# Reading a Nanobody Interface on a Bacterial Amidase-Domain Protein

The target is a putative amidase domain-containing protein from Bacilli, and the sequence may cover only one domain of it. The binder is a nanobody of 116 residues. Structures and outcomes alike are computed: nothing here has been tested at the bench, and every effect described is a model's prediction.

Target sequence: MPTYNRMAAVAYANRWWDSFNPEYPVFRDDCTNFISQCLRAGGAPMRGAPNRGQGWWMIGQPERWSYSWSVAHSLRWYLETSTQGLRATRVSSASELQLGDVIFYDFTGDGRIDHSTIVTRIEQGVPYVNAHTSNSSDRIYTYEDSSAYTPNMQYYYYHIEDEF

Starting nanobody: EVQLVESGGGQVETGGSLRLSCQASGSTTEIYNEAWFRQRPGKEREFVATIRIDRGTTTYGSSVKGRFTISRDNAKSTVYLQMNSLKPEDTAVYYCYATEEGGRSWGQGTQVTVSS

The two are predicted to dock like this:
């Protein structure tokens, strides 16, 4: 069975956090496109093309992609519901995350996901993350220094399954 | 569909300046990001700078930050790259890039050569 290569995902995140891989489009809100690229670099299989509302995928020429590839709210729900290929288990605390896992953020607590990040380092149970928009490397997962942070912040932690 | 045409490339001495232009035509009202990439001899294509059309927000690659400036004239659908304090390592083919909802487009590239 193909397995999630966490070190490849992390290496991708560390290579591309401050730049844009020309093999992929540059989106206005690029955070989820960046996370999807990291998951793909870790070997996650694409599924559901060409239906934009199903699966998780990107195809070229012309370039097209699923909503889950580019929209944080959609990727979170894909991870929540997927039973094949790229799959995840929601965990209750940041200390349960491993390298290559994903965090979603609802800055205002209104139920809509605003941002997504990938775990690239863990120090004594505390994840540090990389992201696009704004470009971030080795940033503490809490995002308490963000101008978007509010007291109503909600975190959604997803452990990417080791087997696809 | 969007077509991108670069101009302004050429040869310049170390420490000099050069301004690249990229004019977009076609369905240009759907463009929301424009960028410059470059390919140095023997290297893979790399990111240089991007500008977000609606807010004007810019991001730069670490090797050019502080020396290069991306800007856009929305009325002319033209993006510029002002390159100052040029170094021999900036020698490359520079590509204009645009993203719209339906895809992305690349220009043909323009050569910049920085002599020592």
């Amino acid at each position: 069975m193909p397995t999630y290569n966490r070190m490849a995902a992390v290496a991708y995140a560390n290579r591309w956090w401050d730049s844009f891989n020309p093999e992929y489009p540059v989106f206005r809100d690029d955070c989820t496109n960046f996370i999807s690229q990291c998951l793909r670099a870790g070997g996650a299989p694409m599924r559901g093309a060409p239906n934009r509302g199903q699966g998780w995928w990107m195809i070229g020429q012309p370039e097209r992609w699923s909503y889950s590839w580019s929209v944080a709210h959609s990727l979170r729900w894909y991870l929540e519901t997927s039973t094949q290929g790229l799959r995840a288990t929601r965990v209750s605390s940041a200390s349960e995350l491993q390298l290559g896992d994903v965090i979603f953020y609802d800055f205002t607590g209104d139920g809509r996901i605003d941002h997504s990040t990938i775990v690239t380092r863990i120090e004594q149970g505390v994840p540090y993350v990389n992201a696009h928009t704004s470009n971030s490397s080795d940033r503490i997962y809490t995002y308490e220094d963000s101008s978007a942070y509010t007291p109503n912040m909600q975190y959604y932690y997803y452990h990417i399954e080791d087997e696809f | 569909e969007v077509q991108l045409v670069e101009s302004g490339g050429g040869q310049v001495e170390t420490g000099g300046s050069l301004r690249l232009s990229c004019q977009a035509s076609g369905s240009t009202t759907e463009i929301y990001n424009e960028a410059w990439f470059r390919q140095r001899p023997g290297k893979e294509r790399e990111f240089v700078a991007t500008i977000r059309i609606d807010r004007g927000t810019t991001t730069y690659g670490s090797s050019v930050k502080g020396r290069f400036t991306i800007s856009r004239d929305n009325a002319k659908s033209t993006v510029y790259l002002q390159m100052n304090s040029l170094k021999p390592e900036d020698t490359a083919v520079y590509y204009c890039y645009a993203t719209e909802e339906g895809g992305r487009s690349w220009g043909q590239g323009t050569q910049v050569t920085v002599s020592s």

Numbering runs sequentially along each chain, so it may differ from standard antibody schemes.

## The site

The nanobody sits on target loops. Most of the contact falls on one stretch, S19 to D29, with additions from R52, E63, R64, W65 and N135. The surface is mixed: F20, P22, P25, V26 and F27 offer greasy patches, R28, R52 and R64 bring positive charge, and E23, D29 and E63 bring negative charge.

In the starting design, the binder's framework residues F37, R45, F47 and W106 cover P22, with F47 reaching S19 and F20 instead. In CDR1, Y32 rests against F27 and R28, while N33 hydrogen-bonds to the backbone of F27. In CDR2, R52 and D54 deal with the charged pair R28 and D29. CDR3 supplies Y97, T99 and R104, which run along V26, P25, Y24 and E63.

## T99Q

The first mutant changed T99, in CDR3. This small side chain hydrogen-bonded to the backbone of the target's V26 and packed against V26 itself. Glutamine is also polar, but longer. Predicted affinity fell, and the current lead stayed as it was. The model could not settle on a placement for the mutant, so its new contacts can't be read. One possible reason is that the longer chain fits poorly where threonine was snug.

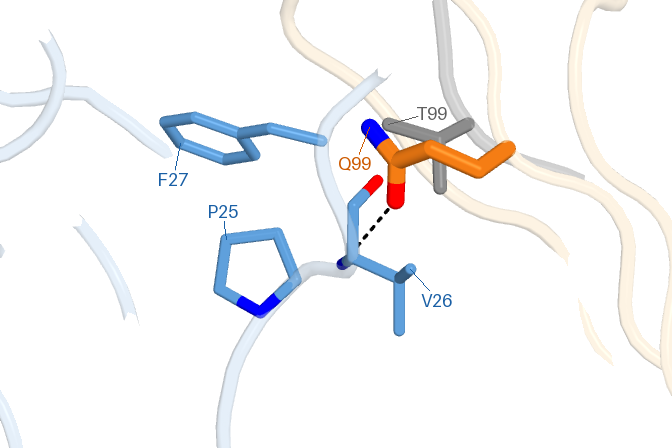
The T99Q swap in CDR3, old side chain gray and new one orange, beside the target's P25, V26 and F27 in blue. In every panel, a dashed line is a polar contact in that particular model; the description keeps to bonds found in a majority of the models.

## N33W, R52W and R104Y

Three swaps came together. N33 (CDR1) hydrogen-bonded to the backbone of F27. R52 (CDR2) made a salt bridge with D29 while lying against R28, a like charge. R104 (CDR3) hydrogen-bonded to the backbone of P22, E23 and Y24, packed on Y24, P25 and E63, and formed a salt bridge with E63. All three became large aromatics. The mutant was predicted to destabilize the complex, with no dependable binding arrangement to inspect. Two positive charges were lost along with their acidic partners, which may have contributed, but the trial can't divide the blame.

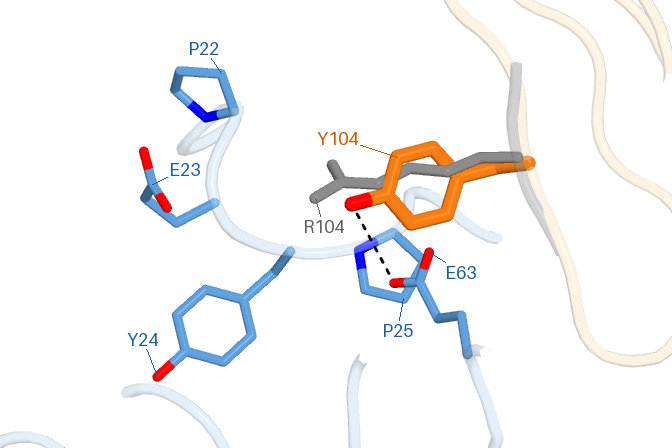
The R104Y swap beside the target's P22, E23, Y24, P25 and E63.

## G103N

G103, in CDR3, had only slight contact with the target's E63 and W65. Asparagine added a polar side chain there. Predicted affinity was essentially unchanged, and the current lead was kept. N103 touched the same two residues just as lightly. Nearby, the binder's E101 gained a salt bridge with the target's R52, yet that brought no predicted benefit overall.

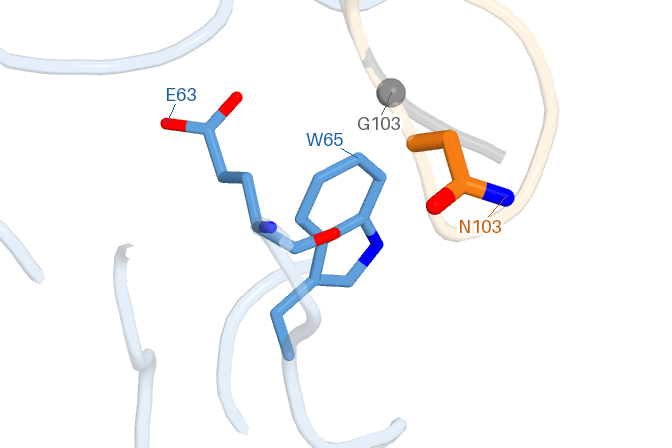
The G103N swap beside the target's E63 and W65.

## Y97V

Y97, in CDR3, hydrogen-bonded to the backbone of V26 and packed on the same residue. Valine is greasy but smaller, and has no polar group on its side chain. This swap was predicted to diminish binding, and the lead did not change. The modelled pose was too uncertain to give contacts. Valine could not have made the side-chain hydrogen bond, a likely part of the loss.

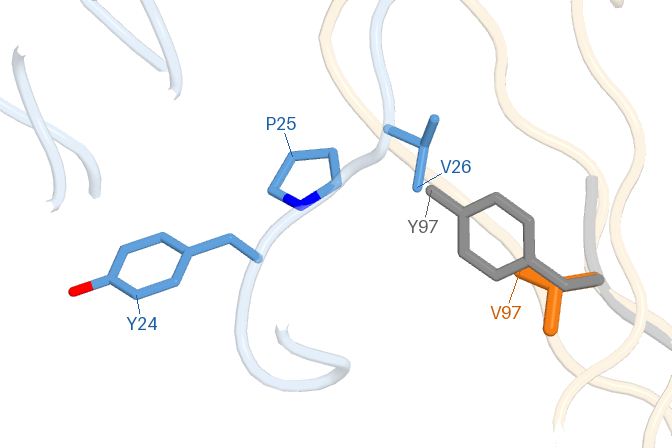
The Y97V swap, laid onto the earlier design's pose, beside the target's Y24, P25 and V26.

## T50S

T50, in CDR2, grazed F20 and V26. Serine keeps the hydroxyl and removes one methyl group. Small as the change was, predicted affinity decreased, and the lead held. No trustworthy pose emerged. The missing methyl may matter beside two greasy target residues, though the original contact was so light that this explanation is tentative.

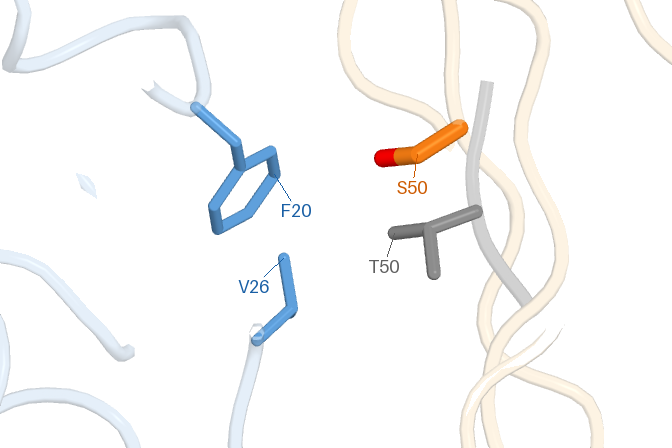
The T50S swap beside the target's F20 and V26.

## R52N, T99Q and R104A

This mutant revisited three positions in the current lead. R52 still bridged to D29 near R28, T99 still held the backbone of V26, and R104 still joined the P22–Y24 backbone to E63. The replacements were two neutral polar residues and a small alanine. The combination was predicted to destabilize the complex, and it was not carried forward. The model gave no reliable interface. Both arginine salt bridges were put at risk at once, but no single swap can be held responsible.

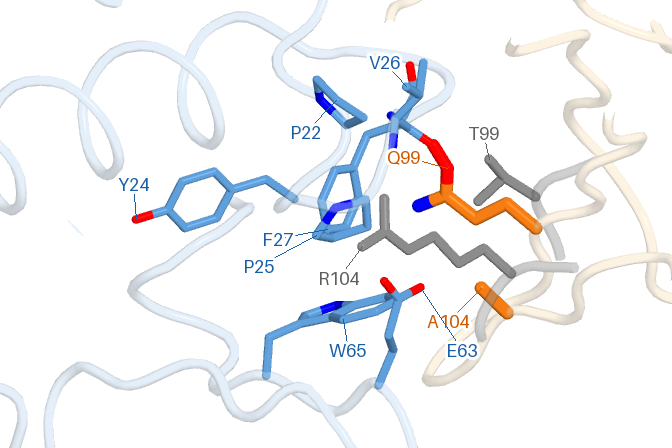
The R104A and T99Q swaps beside the target's P22, Y24, P25, V26, F27, E63 and W65.

## T99R

T99 was swapped again, this time for a long, positively charged arginine. The threonine's role was unchanged: a hydrogen bond to V26's backbone and packing on V26. Predicted binding diminished, leaving the lead in place. Once more, the placement was unclear. Like glutamine, arginine is much larger than threonine, which suggests limited room here.

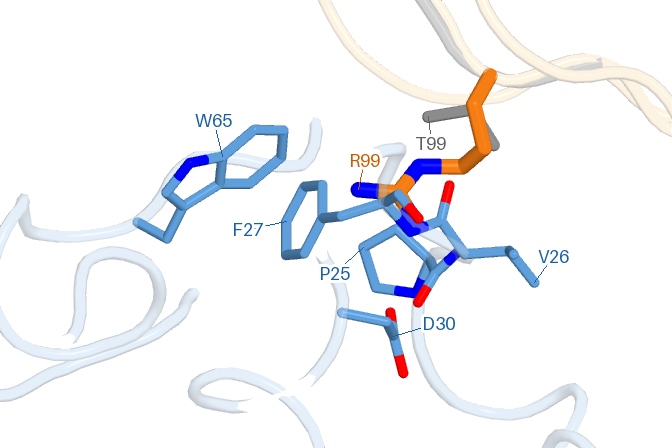
The T99R swap, laid onto the earlier design's pose, beside the target's P25, V26, F27, D30 and W65.

## R104I

Here R104 was changed alone. Its side chain joined the backbone of P22, E23 and Y24 to the acidic E63; isoleucine is greasy and uncharged. Predicted affinity fell, and the lead was retained. The model found no arrangement it could support. Isoleucine can offer neither the charge nor the side-chain hydrogen bonds, a plausible reason for the drop.

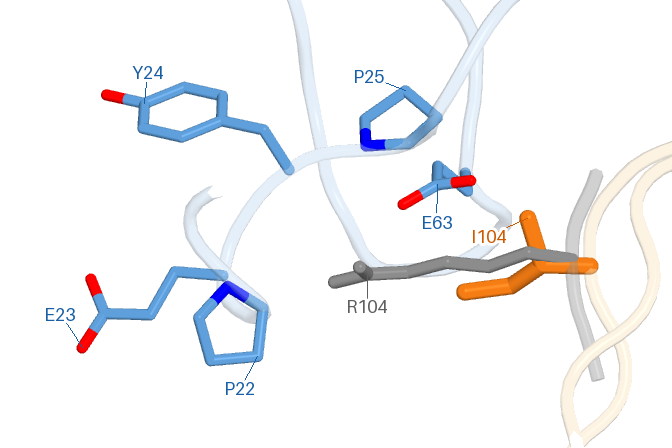
The R104I swap beside the target's P22, E23, Y24, P25 and E63.

## G102E

G102, in CDR3, made only light contact with E63. Glutamate gave this position a long, negatively charged side chain. The swap was predicted to boost binding, and the mutant became the current lead. E102 formed a salt bridge with the target's R64. Opposite charges meeting at a spot that had done little before is the likely gain.

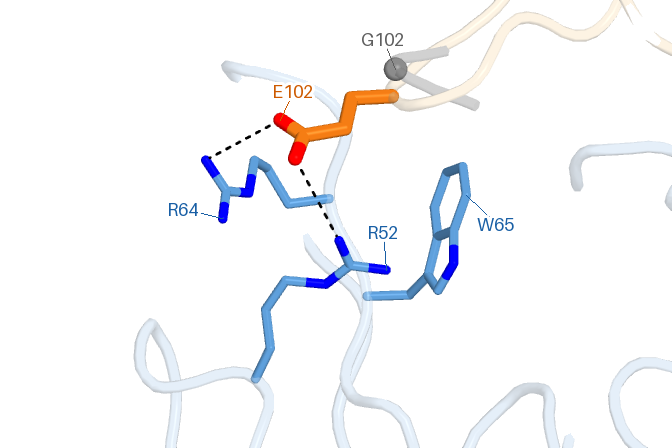
The G102E swap beside the target's R52, R64 and W65.

## R104F

With E102 now in the lead, R104 was swapped for phenylalanine. The arginine still held its backbone hydrogen bonds to P22, E23 and Y24 and its salt bridge to E63. Predicted affinity dropped sharply, and the lead stayed put. No dependable pose was available. Phenylalanine brings bulk and aromaticity but no charge to pair with E63, which probably counted against it.

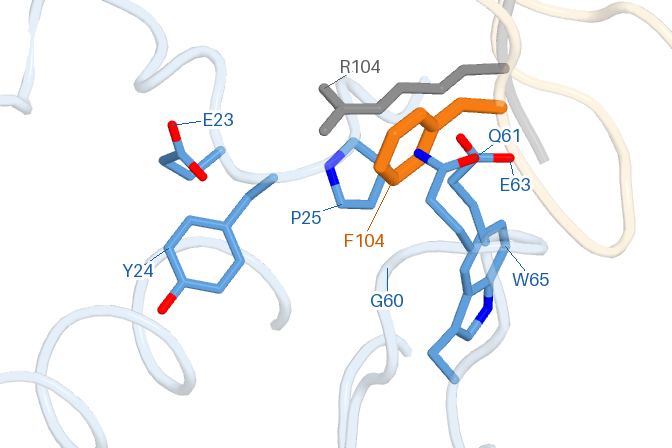
The R104F swap beside the target's E23, Y24, P25, G60, Q61, E63 and W65.

## R52N, Y97H and G103T

Three positions changed together. R52 packed on R28 and bridged to D29; Y97 packed on V26 and hydrogen-bonded to its backbone; G103 lightly touched E63 and W65. They became asparagine, histidine and threonine. The mutant was predicted to stabilize the complex by a large margin, and all three swaps were carried into the lead.

N52 still packed on R28, H97 covered P25 and V26, and T103's side chain hydrogen-bonded to the backbone of E63. N33 now packed on V26 and F27, and T50 on V26. Removing a positive charge from beside R28 may have helped, but the trial does not separate the three contributions.

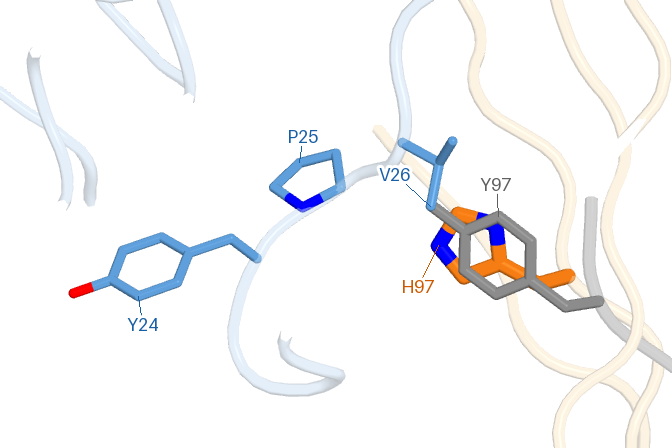
The Y97H swap beside the target's Y24, P25 and V26.

## T59S, T99S and E101Y

T59 (CDR2) brushed F20 and N135. T99 held V26's backbone and, in the new lead, also packed on V26, F27 and W65. E101 (CDR3) was lightly placed near the target's R52 and W65. Two threonines lost a methyl group, and an acid became an aromatic. Predicted affinity fell steeply, so none of the swaps was kept. The new interface could not be resolved. Lost methyl packing and lost negative charge are both possible reasons, and they can't be told apart.

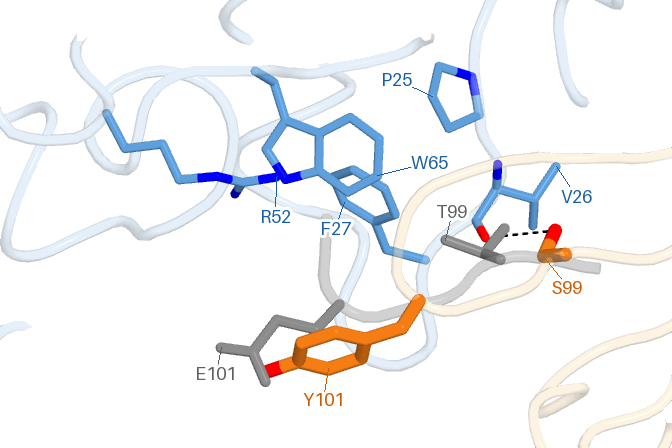
The T99S and E101Y swaps beside the target's P25, V26, F27, R52 and W65.

## R104A

Alanine was now tried alone at R104, removing the side chain that reached the P22–Y24 backbone and E63. Predicted affinity held steady, and the lead kept its arginine. A104 packed on E63 and W65, and its own backbone hydrogen-bonded to the backbone of E63. H97 gained a hydrogen bond to E63 but gave up its packing on V26. These new contacts may have offset the loss of the arginine's.

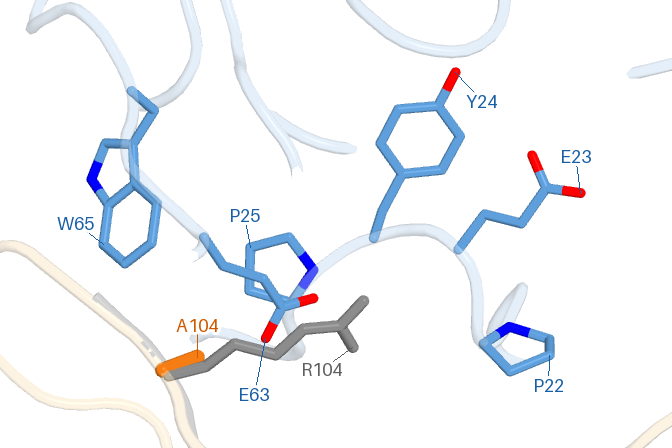
The R104A swap beside the target's P22, E23, Y24, P25, E63 and W65.

## T99Q again

The earlier glutamine swap was repeated in the improved lead, where T99 touched V26, F27 and W65. It was predicted to weaken the complex severely, and was set aside. This time the contacts were visible. Q99 kept the hydrogen bond to V26's backbone and packed on P25 and V26. Y32 gained F27, F47 gained S19, and E101 gained a salt bridge with R28. Against that, N33 lost F27, while F37 and T50 both lost V26. The longer side chain may have disturbed its neighbors' greasy packing.

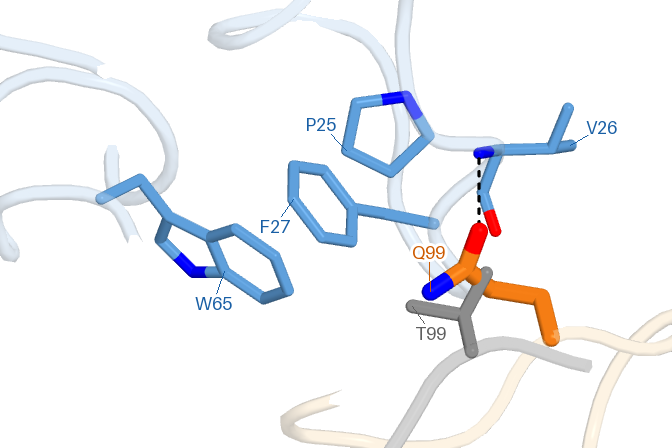
The T99Q swap in the later lead, beside the target's P25, V26, F27 and W65.

## R104K

Lysine replaced R104, preserving the positive charge near E63 but not the arginine's larger, flatter head group. Predicted affinity fell by a wide margin, and the lead was unchanged. The pose remained uncertain. Charge alone seems insufficient here: arginine can form more hydrogen bonds at once than lysine can, which may be what the P22–Y24 backbone and E63 call for.

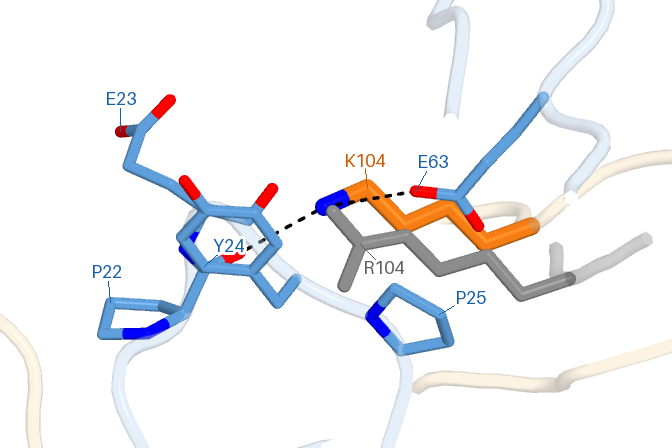
The R104K swap beside the target's P22, E23, Y24, P25 and E63.

## H97F, T103H and R104M

H97 packed on P25 and V26, T103 hydrogen-bonded to the backbone of E63, and R104 made its usual wide set of contacts. They became phenylalanine, histidine and methionine. The trio was predicted to destabilize the complex strongly, and the lead survived intact. No firm contacts could be assigned. Methionine lacks arginine's charge, a possible factor, but the three effects remain tangled.

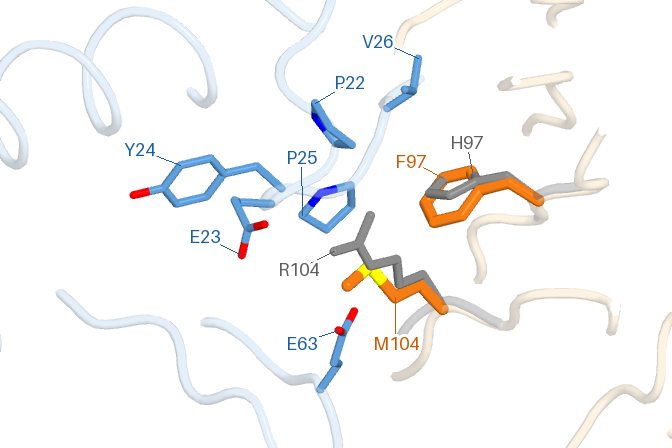
The R104M and H97F swaps, laid onto the earlier design's pose, beside the target's P22, E23, Y24, P25, V26 and E63.

## T28I

T28, in CDR1, had no steady contact with the target. Isoleucine exchanged its hydroxyl for a larger, greasy side chain. Predicted affinity rose, and the swap was carried forward. I28 made no steady target contact either, so the interface does not explain the gain.

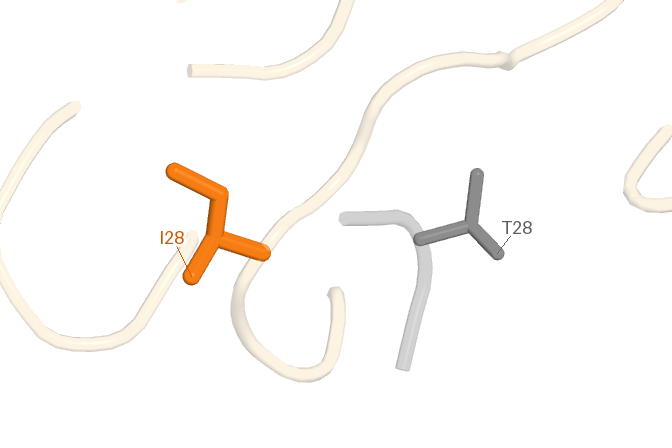
The T28I swap, with the old binder laid onto the new pose; no target residue lies close enough to be drawn.

## The final design

The last mutant was the overall best, with predicted affinity far above the start. It carries T28I, R52N, Y97H, G102E and G103T.

Final nanobody: EVQLVESGGGQVETGGSLRLSCQASGSITEIYNEAWFRQRPGKEREFVATINIDRGTTTYGSSVKGRFTISRDNAKSTVYLQMNSLKPEDTAVYYCHATEEETRSWGQGTQVTVSS

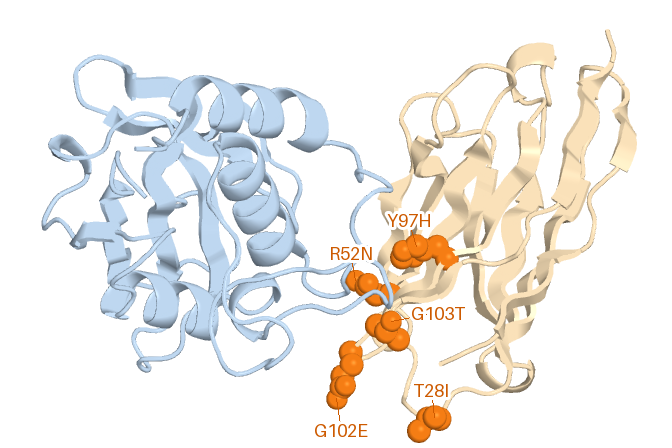
The whole final complex, target pale blue and binder pale orange, with the side chains that differ from the start as orange spheres.

## What this target wants from a binder

The predictions favor a greasy base over F20, P22 and V26, supplied by F37, F47 and W106, with N33 and T50 adding packing. T50 is worth leaving alone, since even serine was predicted to cost affinity.

T99 should stay small, with a side chain that can hydrogen-bond to V26's backbone. Glutamine and arginine both did poorly; serine failed only in company, so its own effect is unknown.

Arginine is the safest choice at position 104, where it serves both E63 and the P22–Y24 backbone. Lysine, isoleucine and phenylalanine were all predicted to be worse. Alanine alone was about equal in the later lead, so the arginine is favored but not strictly essential.

Charge should be matched to the target's. A glutamate at 102 suits the basic R52 and R64, and D54 pairs with R28. Near R28, asparagine at 52 belonged to a much better combination, and in the final model R55 takes up the salt bridge with D29. Histidine at 97 and threonine at 103 came in that same combination, so their separate merits are unproven; valine at 97 looked unfavorable.

What to avoid, then, is bulk at 99 and greasy replacements at 104. The gain from I28 is a reminder that a predicted improvement need not come from a visible contact.